# Designing a minibinder for eIF5A

The target is eukaryotic translation initiation factor 5A (eIF5A).

Target sequence: MSDEEHHFESKADAGASKTFPQQAGTIRKNGYIVIKNRPCKVMEVSTSKTGKHGHAKCHFVGIDIFNGKKLEDIVPSSHNCDVPHVNRTDYQLIDISEDGFVSLLTETGNTKDDLRLPTDENLLSQIKDGFAEGKDLVVSVMSAMGEERICSLKDIGPKN

Starting binder sequence: GPTFNLFAFEQEGYPVAAAALRLAPGKYRVRVTLRDEEGEVHYLKVDVDDPNLDRVVQKAFEAMVAKVRQ

The predicted pose of the binder on its target:
């Protein structure tokens, strides 16, 4: 029978860590925090103390920056939280495919073709309408913890 | 989707990326990305009429530099 012990090897990549530690008490509204393994933007922070002998605790309300889901966590103020590295990169939009993917021009002279149009209806309409009108469109791409999405329309040039 | 002619070069100290789309014989729409001396990235879309693709890209680059120096 079996000795079915399986050694799970952590896929640690210390040189490419997706998060960094930060003390809960120093995390502010509009910062970022990992909740339930999801990168979240902090929408609310409140601090409370339970009982005479309780330590201060931070209550975080966050919004998952990719799927928009509200998540909450309560962490002792003196403890470390994981904070995601959140990056924004701007790209010139050079094409929109019929199946809803975009082509973006990179600074290295390549195309980035792996992103879909955003799901936010207002942003989606701005991008599609602007591109159809021949405008110079620059989109910002947000990335964190192995995920990416178009998060905003950064610059709109004159209509040709 | 359409086929782009892609370029990456450095000229006059500026790193440049460009995508040229042929609209018709001798007519190109060029999208240019340029990083200036301060590290700011600039974007331009310009239509260039020239049958020679190298001249097309050079003209688009010159238009971008003129924009940056305004």
């Amino acid at each position: 029978m079996s000795d079915e012990e399986h050694h799970f090897e952590s896929k640690a990549d210390a040189g490419a860590s997706k998060t960094f530690p930060q003390q809960a008490g120093t995390i502010r509204k509009n910062g970022y925090i990992v909740i339930k393994n999801r990168p979240c933007k902090v929408m609310e922070v409140s601090t409370s103390k339970t009982g005479k002998h309780g330590h201060a605790k931070c209550h975080f309300v966050g919004i998952d920056i990719f799927n928009g889901k509200k998540l909450e966590d309560i962490v002792p103020s003196s403890h470390n939280c994981d904070v995601p590295h959140v990056n924004r990169t701007d790209y010139q939009l050079i094409d929109i495919s019929e199946d809803g993917f975009v082509s973006l021009l990179t600074e290295t002279g390549n195309t980035k073709d792996d992103l879909r149009l955003p799901t936010d209806e207002n942003l989606l309409s701005q991008i599609k309408d602007g591109f159809a009108e021949g405008k110079d469109l620059v989109v910002s791409v947000m990335s964190a913890m192995g995920e990416e999405r178009i998060c905003s329309l950064k610059d709109i040039g004159p209509k040709n | 989707g359409p086929t782009f002619n892609l370029f990456a070069f450095e000229q006059e100290g500026y790193p440049v990326a460009a995508a040229a789309l042929r609209l018709a014989p001798g007519k190109y729409r060029v999208r240019v990305t340029l990083r200036d001396e301060e590290g700011e990235v600039h974007y331009l879309k310009v239509d260039v009429d020239d049958p020679n693709l190298d001249r097309v890209v050079q003209k688009a680059f010159e238009a971008m530099v003129a924009k940056v120096r305004q």

All structures and mutation effects here come from computation, not from experiment.

## The binder's N-terminus and strands 3 and 4

Once P2N and T33I are in the binder, predicted affinity is much higher. P2 only rests against target D95, whereas N2 also hydrogen bonds to it through side chain and backbone. On strand 3, T33 grazes the target, while the larger, nonpolar I33 packs against target L105, T106 and E107. Nearby, binder R31 gains a hydrogen bond to the backbone of target I94, and binder L44 replaces V32 as the backbone partner of target Q92. Either mutation could explain the gain. Both enter the template, the best design so far, on which each new mutant is built.

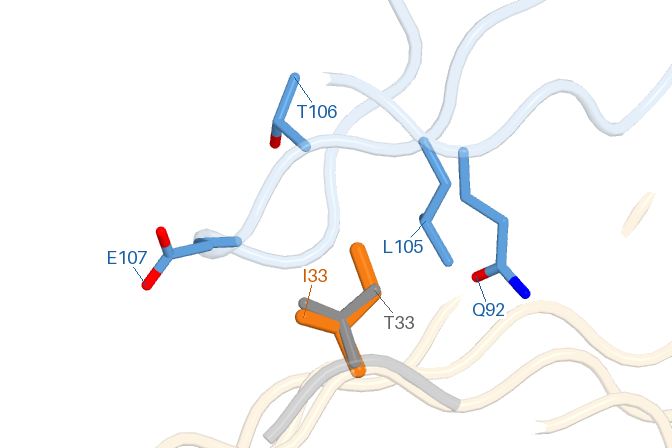
T33I beside target Q92, L105, T106 and E107, with the old side chain gray, the new one orange and target residues blue. The close-ups each come from a single predicted structure, whose polar contacts are dashed; the description keeps to bonds found in a majority of the models.

Against the template, the G1R and Y43F mutant is predicted to bind far worse. G1 hardly reaches target D95, while R1 lies against target F101 and forms a salt bridge with D113. F43 keeps the tyrosine's packing with target Q92, V138 and I156. Losing the hydroxyl may matter, but the contacts do not explain the drop.

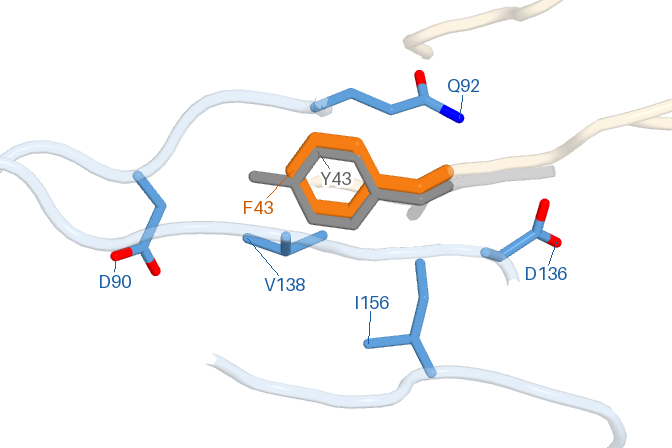
Y43F among target D90, Q92, D136, V138 and I156.

The R31K and L44A mutant is expected to be a much weaker binder. In the template, R31 lies along target Q92 and I94 and hydrogen bonds to the backbone of L93 and I94, while binder L44 makes a backbone hydrogen bond to target Q92. The mutant cannot be placed reliably on the target, and the two effects cannot be separated.

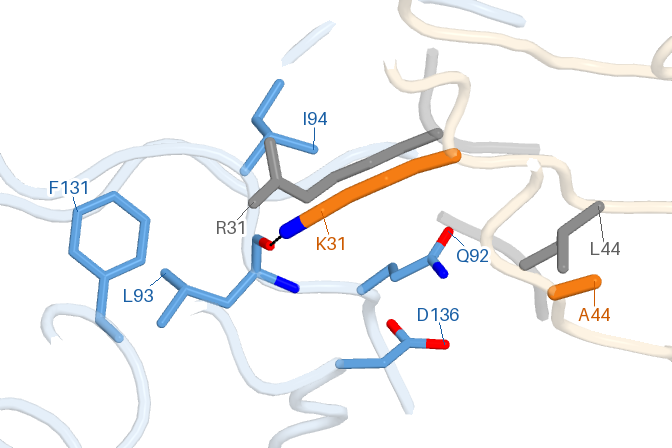
R31K and L44A with target Q92, L93, I94, F131 and D136.

Our model estimates that R35N greatly diminishes binding. R35 forms a salt bridge with target E107, and with N35 no dependable binding mode emerges. Asparagine is shorter and neutral, so loss of the charge pair is the likely cause.

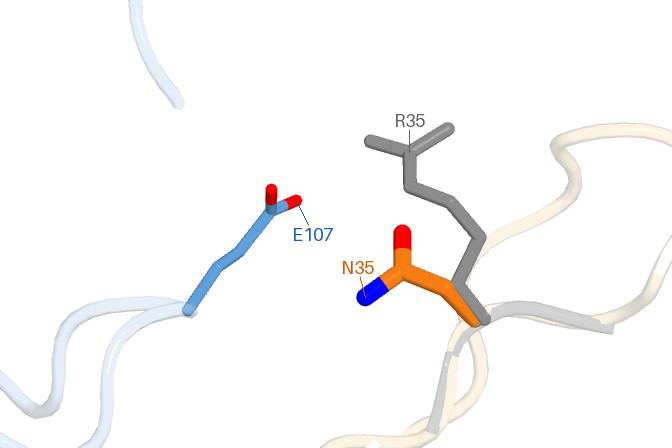
R35N beside target E107.

## Strand 2 and its neighbors

Following A17L and R31M, the modelled complex is far less stable. Binder A17 sits against target E107, where leucine may be too large, and methionine cannot make the side-chain hydrogen bonds that R31 offers the target backbone. Both ideas remain conjecture, since the mutant's position on the target is uncertain.

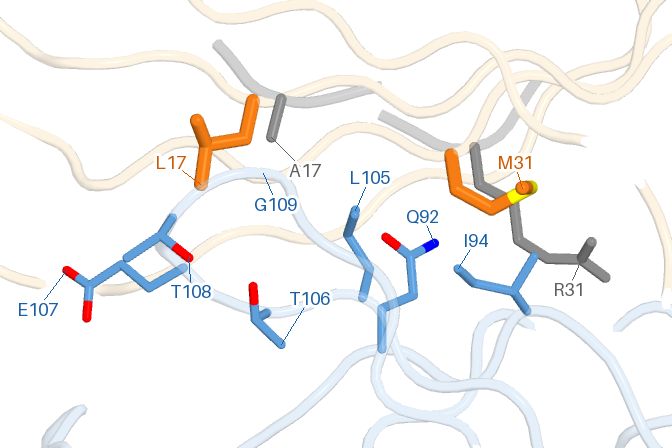
A17L and R31M with target Q92, I94, L105 and E107.

With A18Q in the sequence, expected affinity is much lower. A18 only brushes target L105, yet the glutamine mutant has no convincing bound structure. So light a contact does not account for the loss.

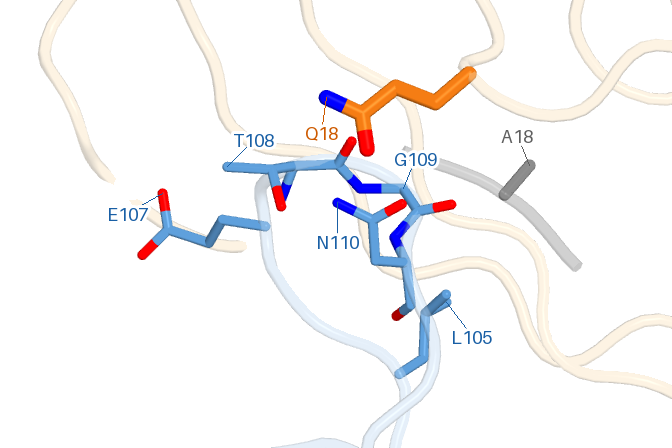
A18Q laid onto the template's pose, near target L105 and E107 to N110.

## The N-terminal loop

The F4Q mutant is compared with the template, and its computed binding is far worse. The F4 ring lies against target I94 and D95, while Q4 leaves the binder without a trustworthy placement. A flexible polar amide is probably a poor substitute for a ring covering an isoleucine.

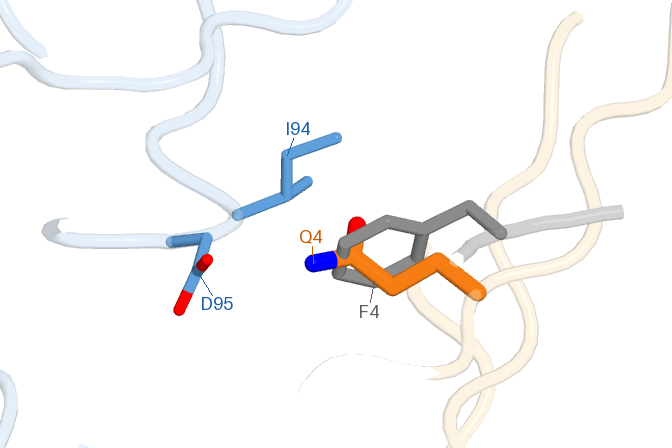
F4Q beside target I94 and D95.

The N2R mutant is predicted to be a weaker binder than the template. R2 still packs against target D95 but loses the side-chain and backbone hydrogen bonds of N2. This suggests that hydrogen-bond geometry matters more here than an opposite charge.

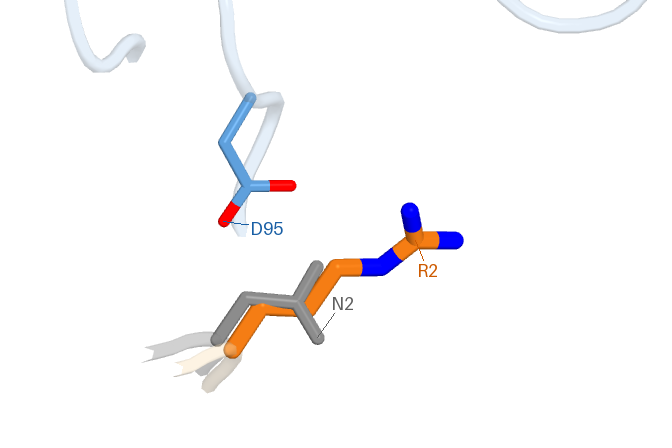
N2R beside target D95.

Our model estimates that G1R alone boosts binding, and it joins the template. G1 skims target D95, while R1 lightly touches target S97 and D99. Attraction to the acidic D99 is a plausible reason. The result also points to Y43F as the liability in the earlier pair, although R1 lies differently in that mutant.

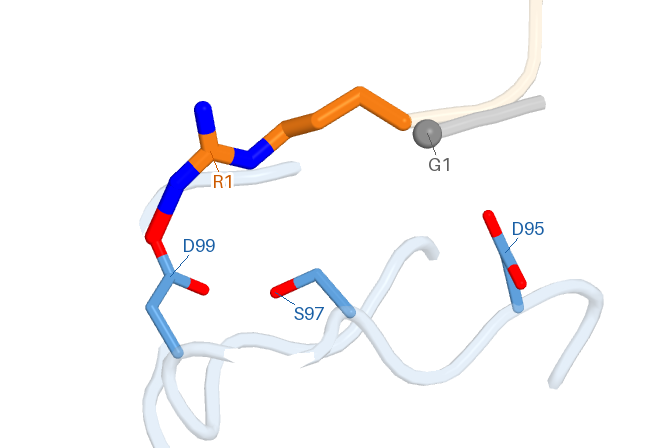
G1R with target D95, S97 and D99.

## Positions at the margins of the interface

Following A18M and D47V, the complex is predicted to be much less stable. M18, like alanine, scarcely meets target L105, and neither residue at binder position 47 has a lasting target contact. The losses appear elsewhere: binder R31 and L44 give up hydrogen bonds to target I94 and Q92, respectively, and binder K45 stops packing against target D136. Either mutation might shift how the strands sit.

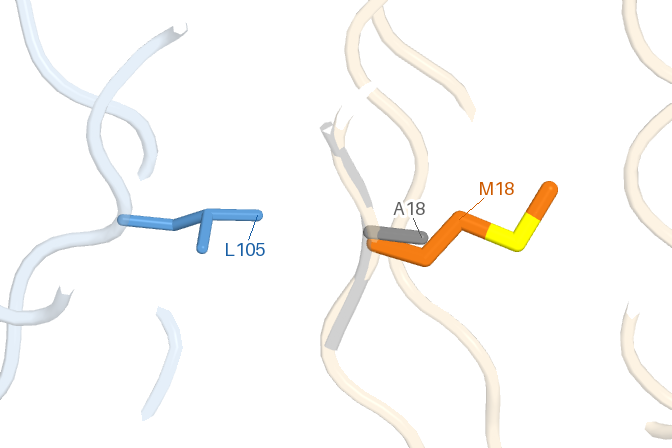
A18M beside target L105.

Once V32N is in the sequence, computed affinity is far lower. V32 makes only glancing contact with target Q92, and the mutant yields no reliable complex. Valine suits a β-strand much better than asparagine does, so the damage may lie in the binder's own fold.

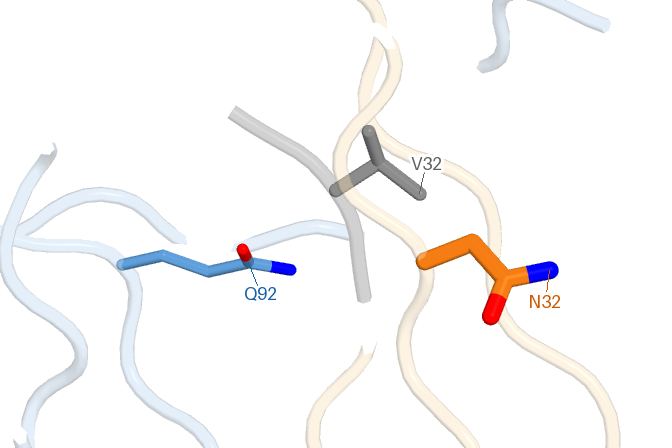
V32N beside target Q92.

Judged against the template, the R1N mutant has much worse predicted binding. R1 lies loosely by target S97 and D99, and with N1 the bound arrangement is unresolved. Loss of charge may contribute, but these light contacts do not explain so large an effect.

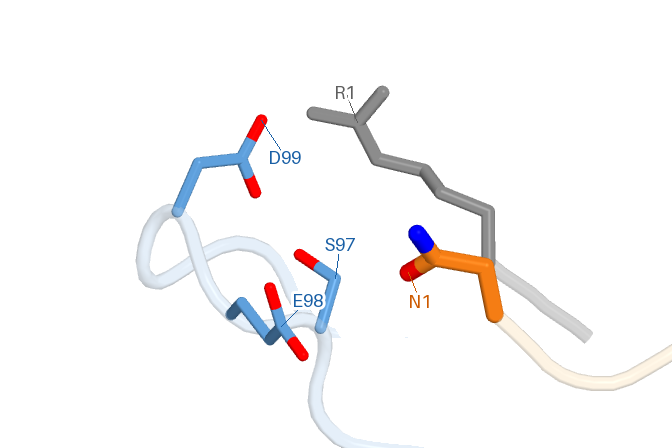
R1N with target S97, E98 and D99.

## Contacts around target I94, S97 and D136

The R31Y mutant is expected to be a stronger binder, and it becomes the template. Y31 keeps the packing against target Q92 and I94 but gives up arginine's hydrogen bonds to the target backbone. Binder R1 also settles against target S97. Those hydrogen bonds thus appear dispensable, and a broad, rigid ring may cover this patch better than a flexible chain.

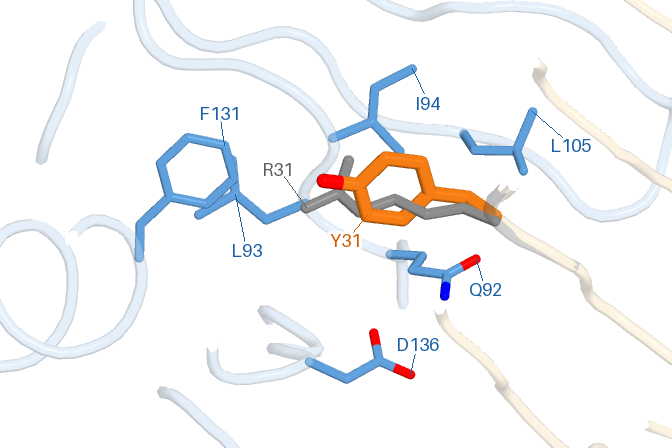
R31Y among target Q92, L93, I94, L105, F131 and D136.

Our model estimates that R1K with K45D sharply diminishes binding. In the current template, R1 packs against target S97 and forms a salt bridge with D99, whereas K1 holds no persistent contact. Binder K45 hydrogen bonds to target G134 and D136 and packs against the latter, whereas D45 puts a negative charge beside that aspartate. Binder N2 also loses its backbone hydrogen bond to target D95. Repulsion is a likely contributor, though neither mutation is tested alone.

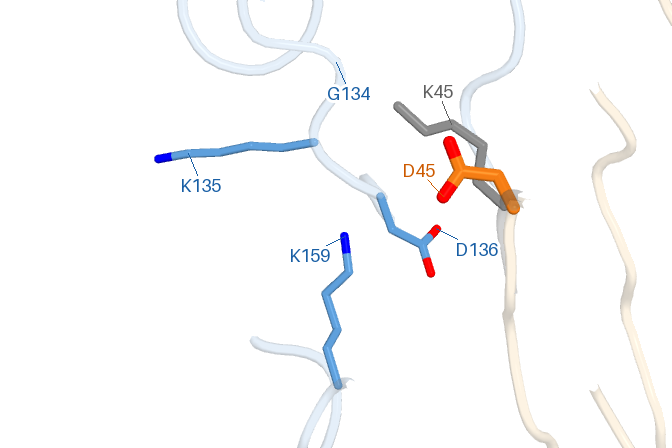
K45D with target G134, K135, D136 and K159.

Following Y31F, the modelled complex is about equally stable, and the template keeps Y31. F31 covers the same target residues, Q92 and I94, and binder K45 adds a hydrogen bond to the backbone of target K135. At position 31, the ring seems to matter more than the hydroxyl.

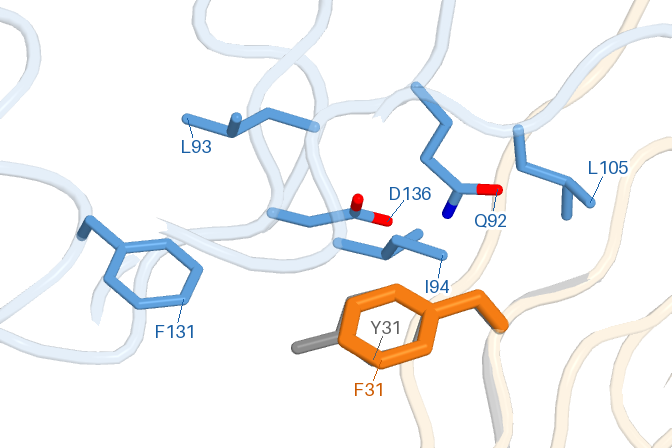
Y31F among target Q92, L93, I94, L105, F131 and D136.

With R1L and A18L in the sequence, predicted affinity is essentially unchanged, and neither is kept. L1 lacks the salt bridge to target D99 but lies against target D95 and S97, so packing may stand in for charge. L18, like alanine, only grazes target L105. Both mutations may be neutral, or their effects may cancel.

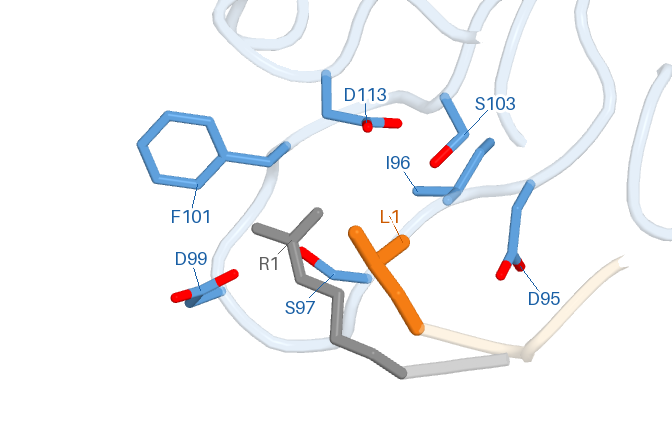
R1L with target D95, S97, D99, F101 and D113.

## The surface facing target L105

Compared with the template, the A19M mutant has far worse computed binding. A19 fits against target L105, and M19 reaches target I94 as well. However, binder R1 loses its packing with target S97, and binder N2 loses its hydrogen bonds to target D95. The added bulk may displace the N-terminal loop, costing more than the new contact supplies.

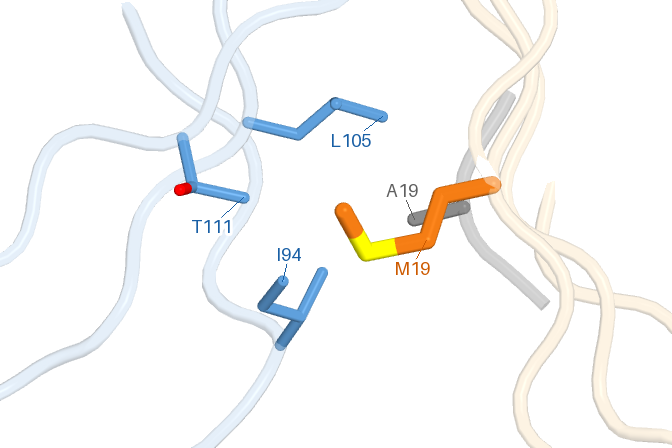
A19M with target I94, L105 and T111.

The A18W mutant is predicted to be a much weaker binder. A18 has only slight contact with target L105, and with W18 no credible docking is found. Tryptophan may not fit, but size alone is an incomplete explanation, because leucine is tolerated here alongside R1L.

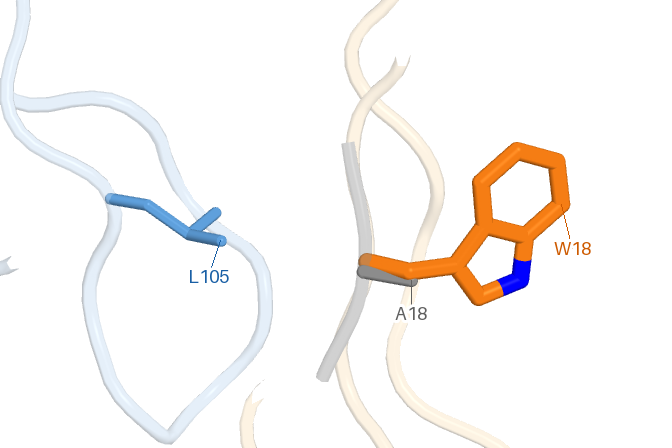
A18W beside target L105.

## The interface as a whole

The best design carries G1R, P2N, R31Y and T33I, and is predicted to bind far better than the starting binder.

Its sequence is: RNTFNLFAFEQEGYPVAAAALRLAPGKYRVYVILRDEEGEVHYLKVDVDDPNLDRVVQKAFEAMVAKVRQ

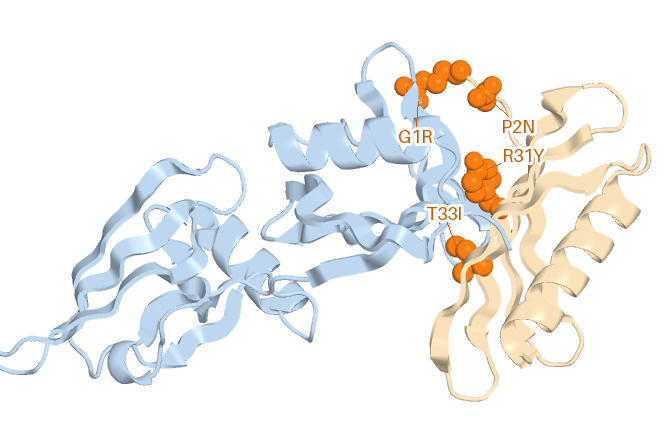
The whole complex, with the target pale blue, the binder pale orange and the mutated side chains as orange spheres.

The predictions favor a binder that covers target Q92, I94 and L105 with aromatic and nonpolar side chains: phenylalanine at binder position 4, a small alanine at 19, and tyrosine or phenylalanine at 31. Binder I33, over target L105 to E107, and binder Y43, against target Q92, V138 and I156, extend this surface, although their support comes from paired mutations.

Around that surface, the predictions favor partners for the target's acidic residues. Binder N2 hydrogen bonds to target D95, binder R35 pairs with target E107, and binder K45 lies against target D136. Arginine at position 1 reaches target D99, though leucine does about as well in combination with A18L.

They disfavor glutamine at binder position 4, arginine at 2, methionine at 19, glutamine or tryptophan at 18, and asparagine at 1, 32 or 35. A negative charge beside target D136 is probably also best avoided.